Nanobody variants against a Pseudomonas XRE family transcriptional regulator

Target, an XRE family transcriptional regulator from Pseudomonas: MRHLVITGFYPDEKQDDSLQFELAVKDYELNQALAQLTESKTLEELEPGELELTEHQVRQVADLLKIDFPDGLEYFIGARAGA

Starting nanobody, numbered sequentially rather than by an antibody scheme: EVQLVESGGGVVQPGRSLRLSCAASGFTFSKALMHWVRQAPGKGLEWIGWILNNGKTAYNPSLKSLVTISRDDSTNTLYLQMNSLRAEDTAIYYCARRARGPTDRSGGYWGKGTLVTVSS

Folding the sequences together gives this model.
Amino acid sequence: MRHLVITGFYPDEKQDDSLQFELAVKDYELNQALAQLTESKTLEELEPGELELTEHQVRQVADLLKIDFPDGLEYFIGARAGA
Amino acid sequence: EVQLVESGGGVVQPGRSLRLSCAASGFTFSKALMHWVRQAPGKGLEWIGWILNNGKTAYNPSLKSLVTISRDDSTNTLYLQMNSLRAEDTAIYYCARRARGPTDRSGGYWGKGTLVTVSS
């Protein structure tokens, strides 16, 4: 089963691509909500790969998931294969 | 200047395996997030997967059982192992540093690609 993972990285100018934030979203209902929120699609319709979230989308995702995202990072969302 | 050079492409028969290489220079490879992406004739870009600087990988769910991405930081080389090749795997294969989406080649740094043709 597919699920979404949110990742955070330093801005490009830092020249350091090490992973700074990672959140795997396992709940099916939340994954459907995230897919709709970020791409206006169902989880099953998402294109593979990483989509960069806008600052507005980061706030929407934070509200949906009830979490705080660290400042100063660029955030991405992408689908992963399920176990 | 960032340079990425793919190699190992060619004509292969269905069912065979193939390993592609990407030689990297002009940046600290050991700190880089690297991607493999492919483009079939007449199609858009298709993300294959990425590998973090620490070796952790993620894959396109449709390809996960067929591909393996690895890296050798001592030789600044990224690898793509492909197994059980099918005609639909015919594509130009690109390595990229920090690609920003499956269709956004303007983001990140990309190689020139290497052509893989799967044909009986």

Every structure and binding outcome here was computed, not measured in an experiment.

1. With the starting nanobody as the template, the first variant changed A to K at position 32, L to W at 33 and G to F at 101. It was a far poorer predicted binder, with no reliable pose. In CDR1, L33 had packed against target F9 and D17, while A32 and, in CDR3, G101 had only grazed the target. All three side chains grew, so crowding was plausible, though no single replacement could be blamed.

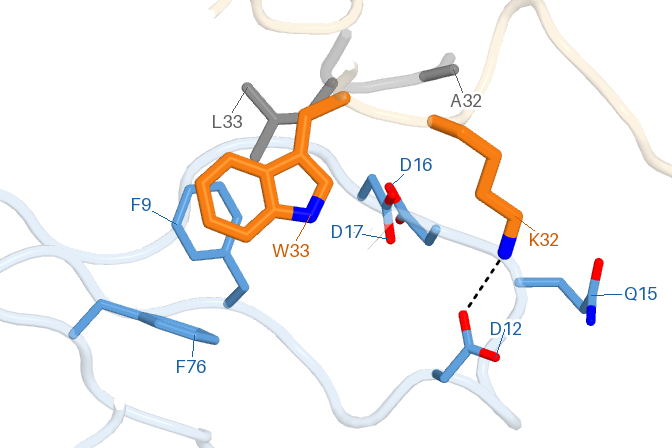
L to W at 33 and A to K at 32 near target F9 and D17, with old side chains gray, new ones orange and target residues blue. Throughout, dashed lines are the polar contacts of just the one model drawn; some don't hold up in repeat predictions, and the text doesn't count them.

2. Replacing L to H at position 33, L to F at 52 and R to Y at 98 gave a far poorer predicted binder that could not be placed with confidence. Both leucines had rested on target F9. Binder R98 had formed salt bridges with target D12, D17 and E74 and a hydrogen bond to the backbone of Y10. Tyrosine offered that acidic cluster no positive charge, which probably contributed.

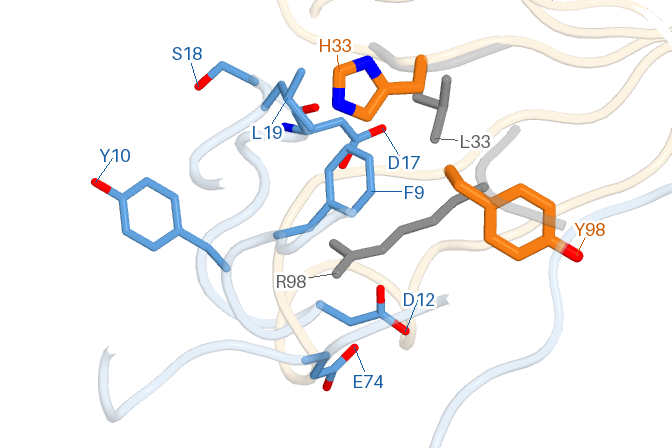
R to Y at 98 and L to H at 33, overlaid on the template's pose near target F9, D12, D17 and E74.

3. The next variant combined A to P at position 58, R to K at 98 and R to A at 100, and its predicted binding was far poorer. Binder A58 had lain against target R80, and binder R100 against target F76; the new arrangement was uncertain. Lysine kept the charge at 98 but lacked arginine's broad hydrogen-bonding group, a difference whose cost could not be separated from the other replacements.

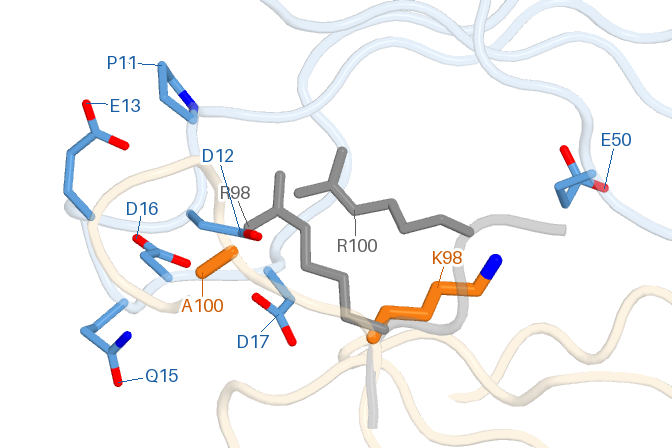
R to K at 98 and R to A at 100, overlaid on the template's pose near target D12, D17 and E50.

4. Together, A to S at position 58, R to I at 97 and G to N at 101 made a much poorer predicted binder. No dependable complex emerged. Binder R97 had paired with target D17, and isoleucine could not supply that salt bridge, although the changes beside target R80 and E50 may also have mattered.

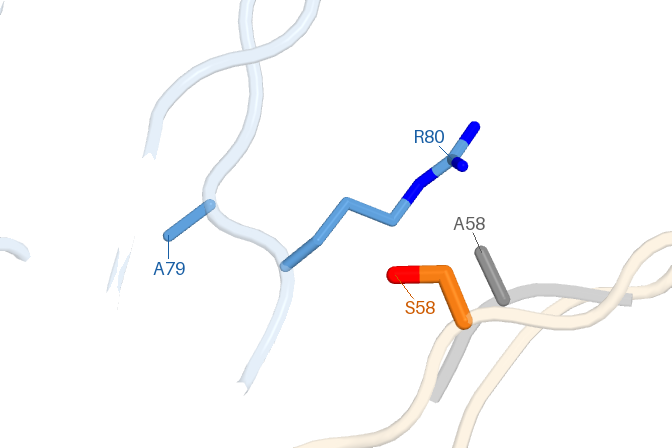
A to S at 58, beside target A79 and R80.

5. With L to I at position 33, K to S at 56 and R to M at 98, the nanobody was a far poorer predicted binder, and its placement was unresolved. Binder K56 had formed a salt bridge with target E22, so this variant removed positive charge both there and at the acidic cluster held by binder R98, a likely source of the decline.

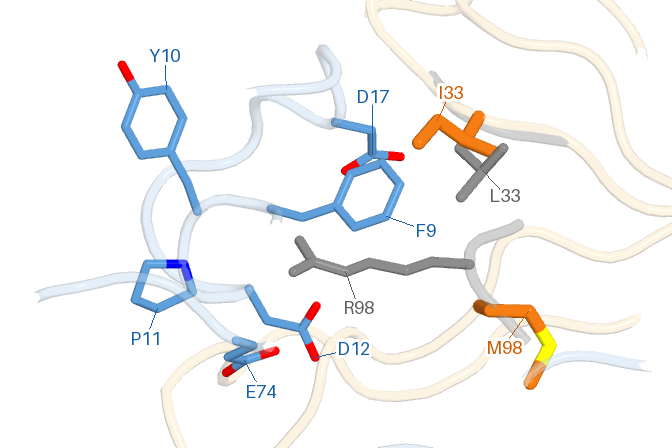
R to M at 98 and L to I at 33, overlaid on the template's pose near target F9, D12, D17 and E74.

6. A single replacement, R to W at position 98, produced a poorer predicted binder without a trustworthy pose. This isolated the arginine's contribution. A large aromatic ring apparently could not stand in for its salt bridges to target D12, D17 and E74.

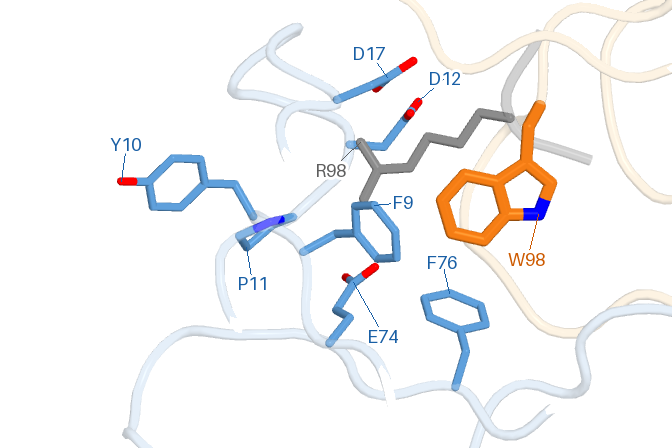
R to W at 98, among target Y10, D12, D17 and E74.

7. Changing K to Y at position 31, R to V at 98 and R to S at 100 left a far poorer predicted binder, with no clear binding mode. Binder K31 had met target D17 backbone to backbone, a hydrogen bond that tyrosine could in principle keep. Losing the charge at 98 was the stronger suspect, given variant 6, perhaps compounded by lost packing between binder R100 and target F76.

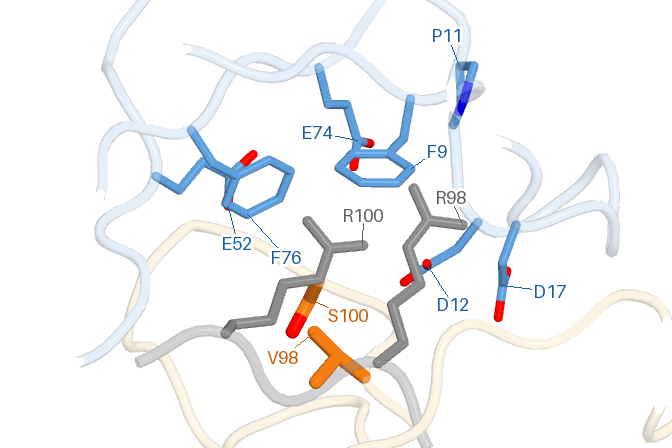
R to V at 98 and R to S at 100, overlaid on the template's pose near target D12, D17, E74 and F76.

8. On its own, R to L at position 97 yielded a far poorer predicted binder. The variant had no convincing pose. Leucine could not reproduce the salt bridge to target D17, which suggested that this acidic patch needed a positive partner in addition to binder R98.

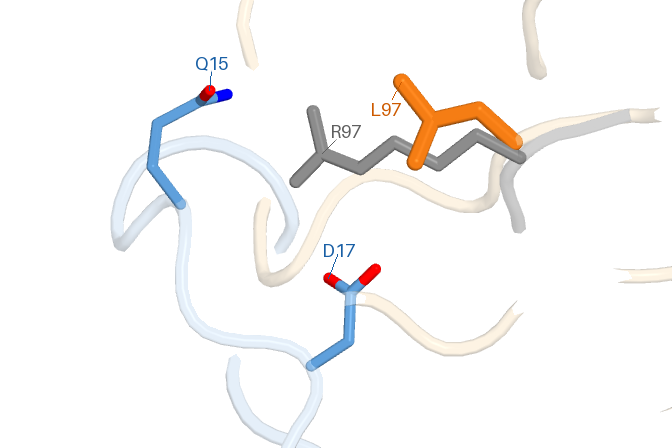
R to L at 97, overlaid on the template's pose near target Q15 and D17.

9. The replacement K to R at position 56 gave a better predicted binder, which became the template. This CDR2 residue kept its salt bridge with target E22, and in CDR3, R100 gained a backbone-to-backbone hydrogen bond with target E52. Arginine's longer reach and flat charged tip may have met the glutamate more comfortably, letting the nanobody settle differently.

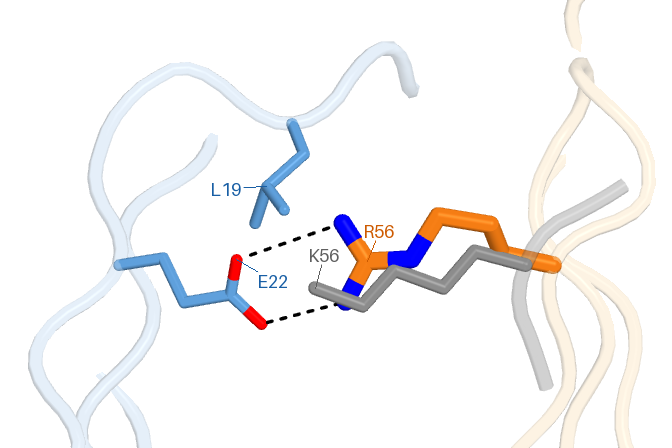
K to R at 56, beside target L19 and E22.

10. Changing L to G at position 33 resulted in a poorer predicted binder whose position on the target was uncertain. Leucine had covered target F9 and D17 while its backbone hydrogen-bonded to D17. Glycine left no side chain to cover the aromatic ring and may also have loosened CDR1.

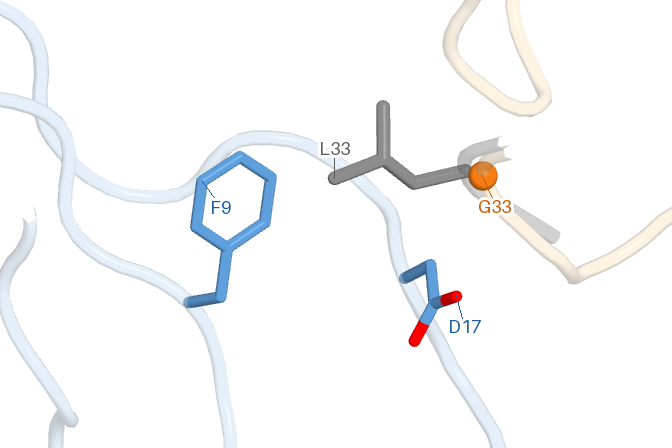
L to G at 33, beside target F9 and D17.

11. A variant carrying K to L at position 31, A to R at 32 and A to L at 99 was a better predicted binder and took over as the template. Binder L31 kept the backbone bond to target D17. Where alanine had only brushed D17, binder R32 formed salt bridges with target D12 and D17 and lay against Q15. Binder R97 lost its bridges to those same aspartates, so one arginine seemed to have relieved another. Binder L99 came into slight contact with target F76, and binder N53 exchanged packing on target S18 for a hydrogen bond. The gain belonged to the three replacements as a group.

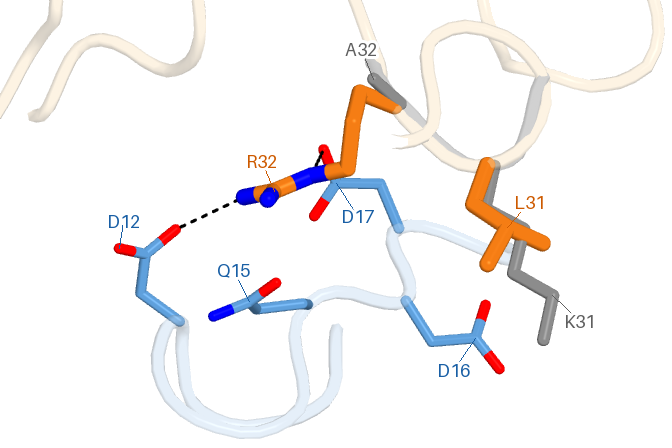
K to L at 31 and A to R at 32, near target D12, Q15, D16 and D17.

12. Next came R to A at position 32, W to D at 50 and Y to I at 59, giving a far poorer predicted binder with no credible pose. Alanine removed the charge at 32, while binder Y59 had scarcely reached target A79. Binder W50 had packed against and hydrogen-bonded to target E50, so aspartate there sacrificed a broad surface and may have introduced repulsion.

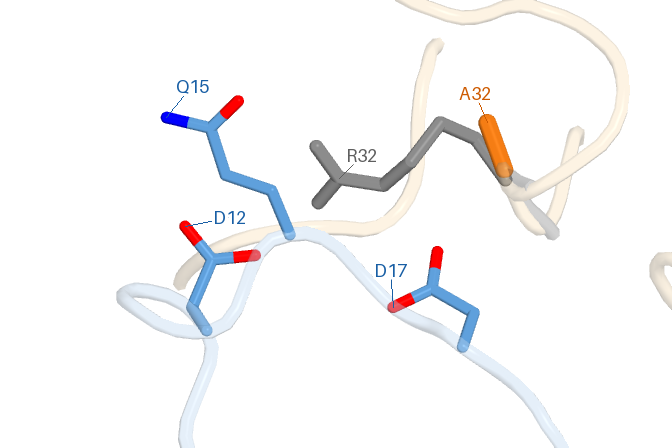
R to A at 32, overlaid on the template's pose near target D12, Q15 and D17.

13. Combining L to K at position 31, R to A at 32 and A to E at 58 made a better predicted binder, adopted as the template. Binder E58 kept alanine's packing against target R80 and added a salt bridge to it. The restored K31 lay against target D16. With R32 gone, binder R97 again paired with target D12 and D17, and binder N53 returned to packing on target S18. The new charge pair at 58 was an attractive explanation, but it was not tested alone.

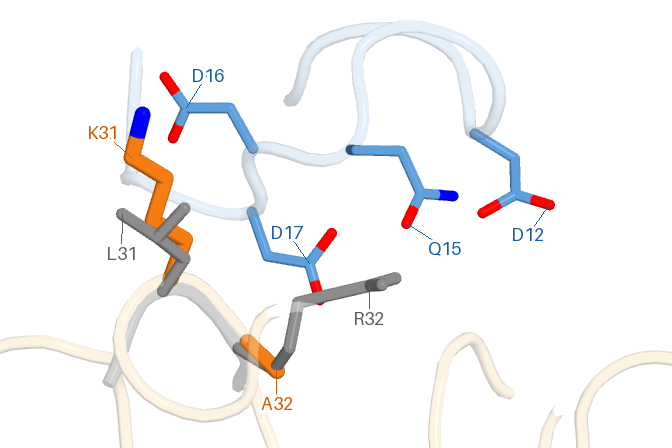
L to K at 31 and R to A at 32, near target D12, Q15, D16 and D17.

14. After F to Y at position 27, R to Y at 56 and P to N at 102, predicted binding was far poorer. Neither residue at 27 engaged the target steadily, and Y56 lost the salt bridge to target E22. Binder P102 had nestled against target P48, G49 and L51; asparagine kept the G49 contact and hydrogen-bonded to the backbone of P48 and E50. Binder L52 also came off target F9. The new polar contacts apparently did not repay the lost charge pairing and nonpolar packing.

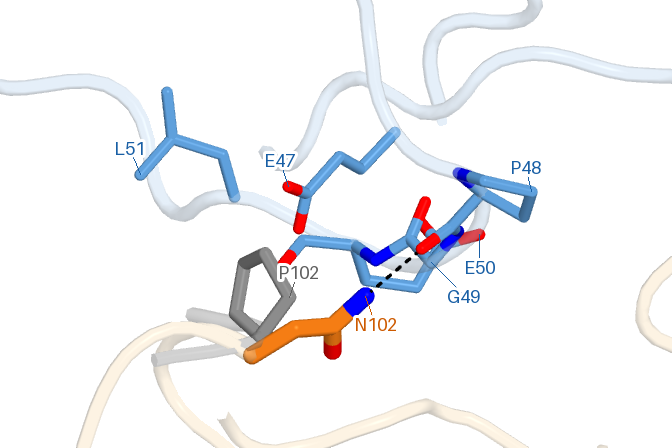
P to N at 102, beside the target loop from E47 to L51.

15. The set of F to L at position 27, L to V at 33 and R to F at 97 gave a poorer predicted binder. Position 27 stayed out of the interface. The shorter V33 held target D17 but no longer reached F9, and binder F97 merely skimmed D17 where arginine had bridged to D12 and D17. Binder R98 and R100 gained bonds to target D12, as did binder N53 to target S18. These seemed insufficient, since binder L52, R98 and P102 also lost contacts with target F9, E74 and L51, respectively.

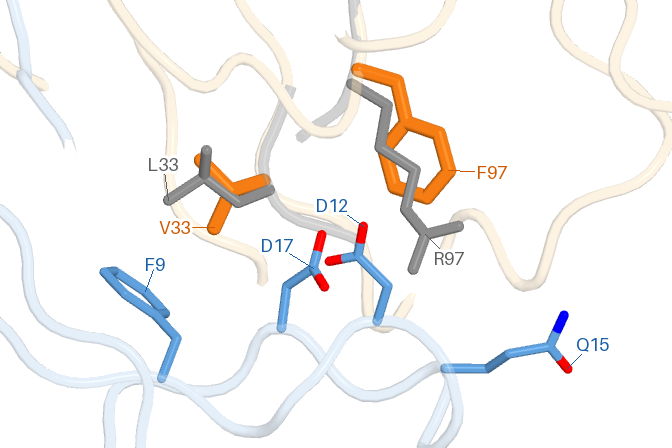
L to V at 33 and R to F at 97, near target F9, D12, Q15 and D17.

16. With K to R at position 31, E to A at 58 and T to S at 103, the variant was a far poorer predicted binder. Binder R31 kept the backbone bond to target D17 but not the packing on D16, and binder A58 hardly met target R80. New links from binder S103 to target E47 and from binder R100 to target E74 did not compensate. The result fitted an important role for the salt bridge at 58, without isolating it.

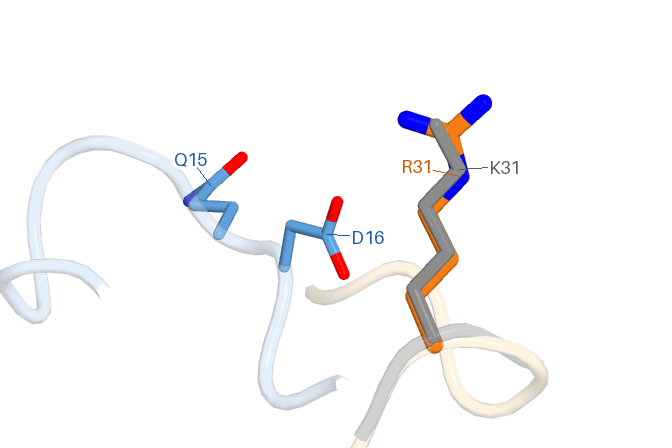
K to R at 31, beside target Q15 and D16.

17. The lone replacement R to Y at position 100 led to a poorer predicted binder. Tyrosine packed against target E52 and F76 but gave up the backbone hydrogen bond to E52. Binder G101 gained a backbone bond with target E50, while binder P102 lost contact with target L51. CDR3 may have shifted unfavorably, though these mixed changes did not clearly explain the outcome.

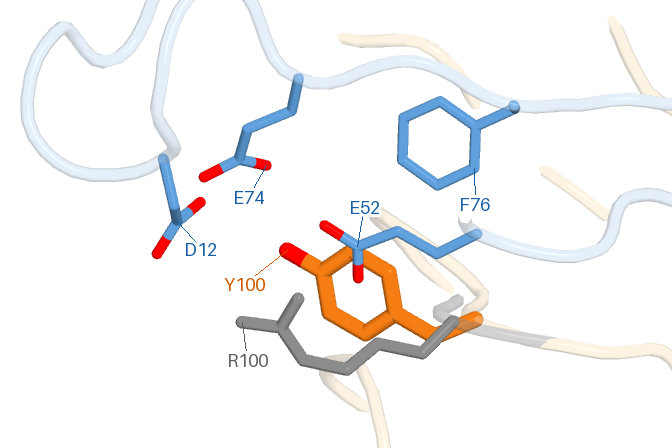
R to Y at 100, near target D12, E52, E74 and F76.

Variant 13 was the best overall, a far better predicted binder than the start, with a confidently modelled interface. It differed from the start by K to R at position 56, A to E at 58 and A to L at 99.

Its sequence: EVQLVESGGGVVQPGRSLRLSCAASGFTFSKALMHWVRQAPGKGLEWIGWILNNGRTEYNPSLKSLVTISRDDSTNTLYLQMNSLRAEDTAIYYCARRLRGPTDRSGGYWGKGTLVTVSS

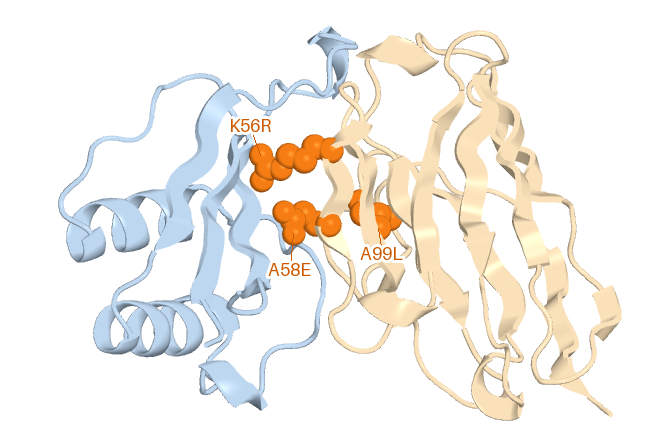
The whole final complex, with the target pale blue, the binder pale orange and side chains that differ from the start as orange spheres.

For this target, the predictions favored matched charges around a nonpolar patch. Target D12, D17 and E74 were best served by binder R98 together with R97, although an arginine at 32 could apparently take over the latter's role. Arginine did better than lysine at binder position 56, opposite target E22. Glutamate at 58 appeared to suit target R80, on evidence from combined replacements only, and the contribution of binder L99 remained unclear.

The favored packing came from binder leucines at 33 and 52 and W50 over target F9, and from binder W47 and P102 against the target loop at P48 and G49. Binder positions 31 and 100 added backbone hydrogen bonds. The predictions argued against neutral side chains at 56, 97 or 98, against shrinking L33 and against tyrosine at 100. Extra contacts elsewhere did not rescue variants that left the target's key charges without a partner.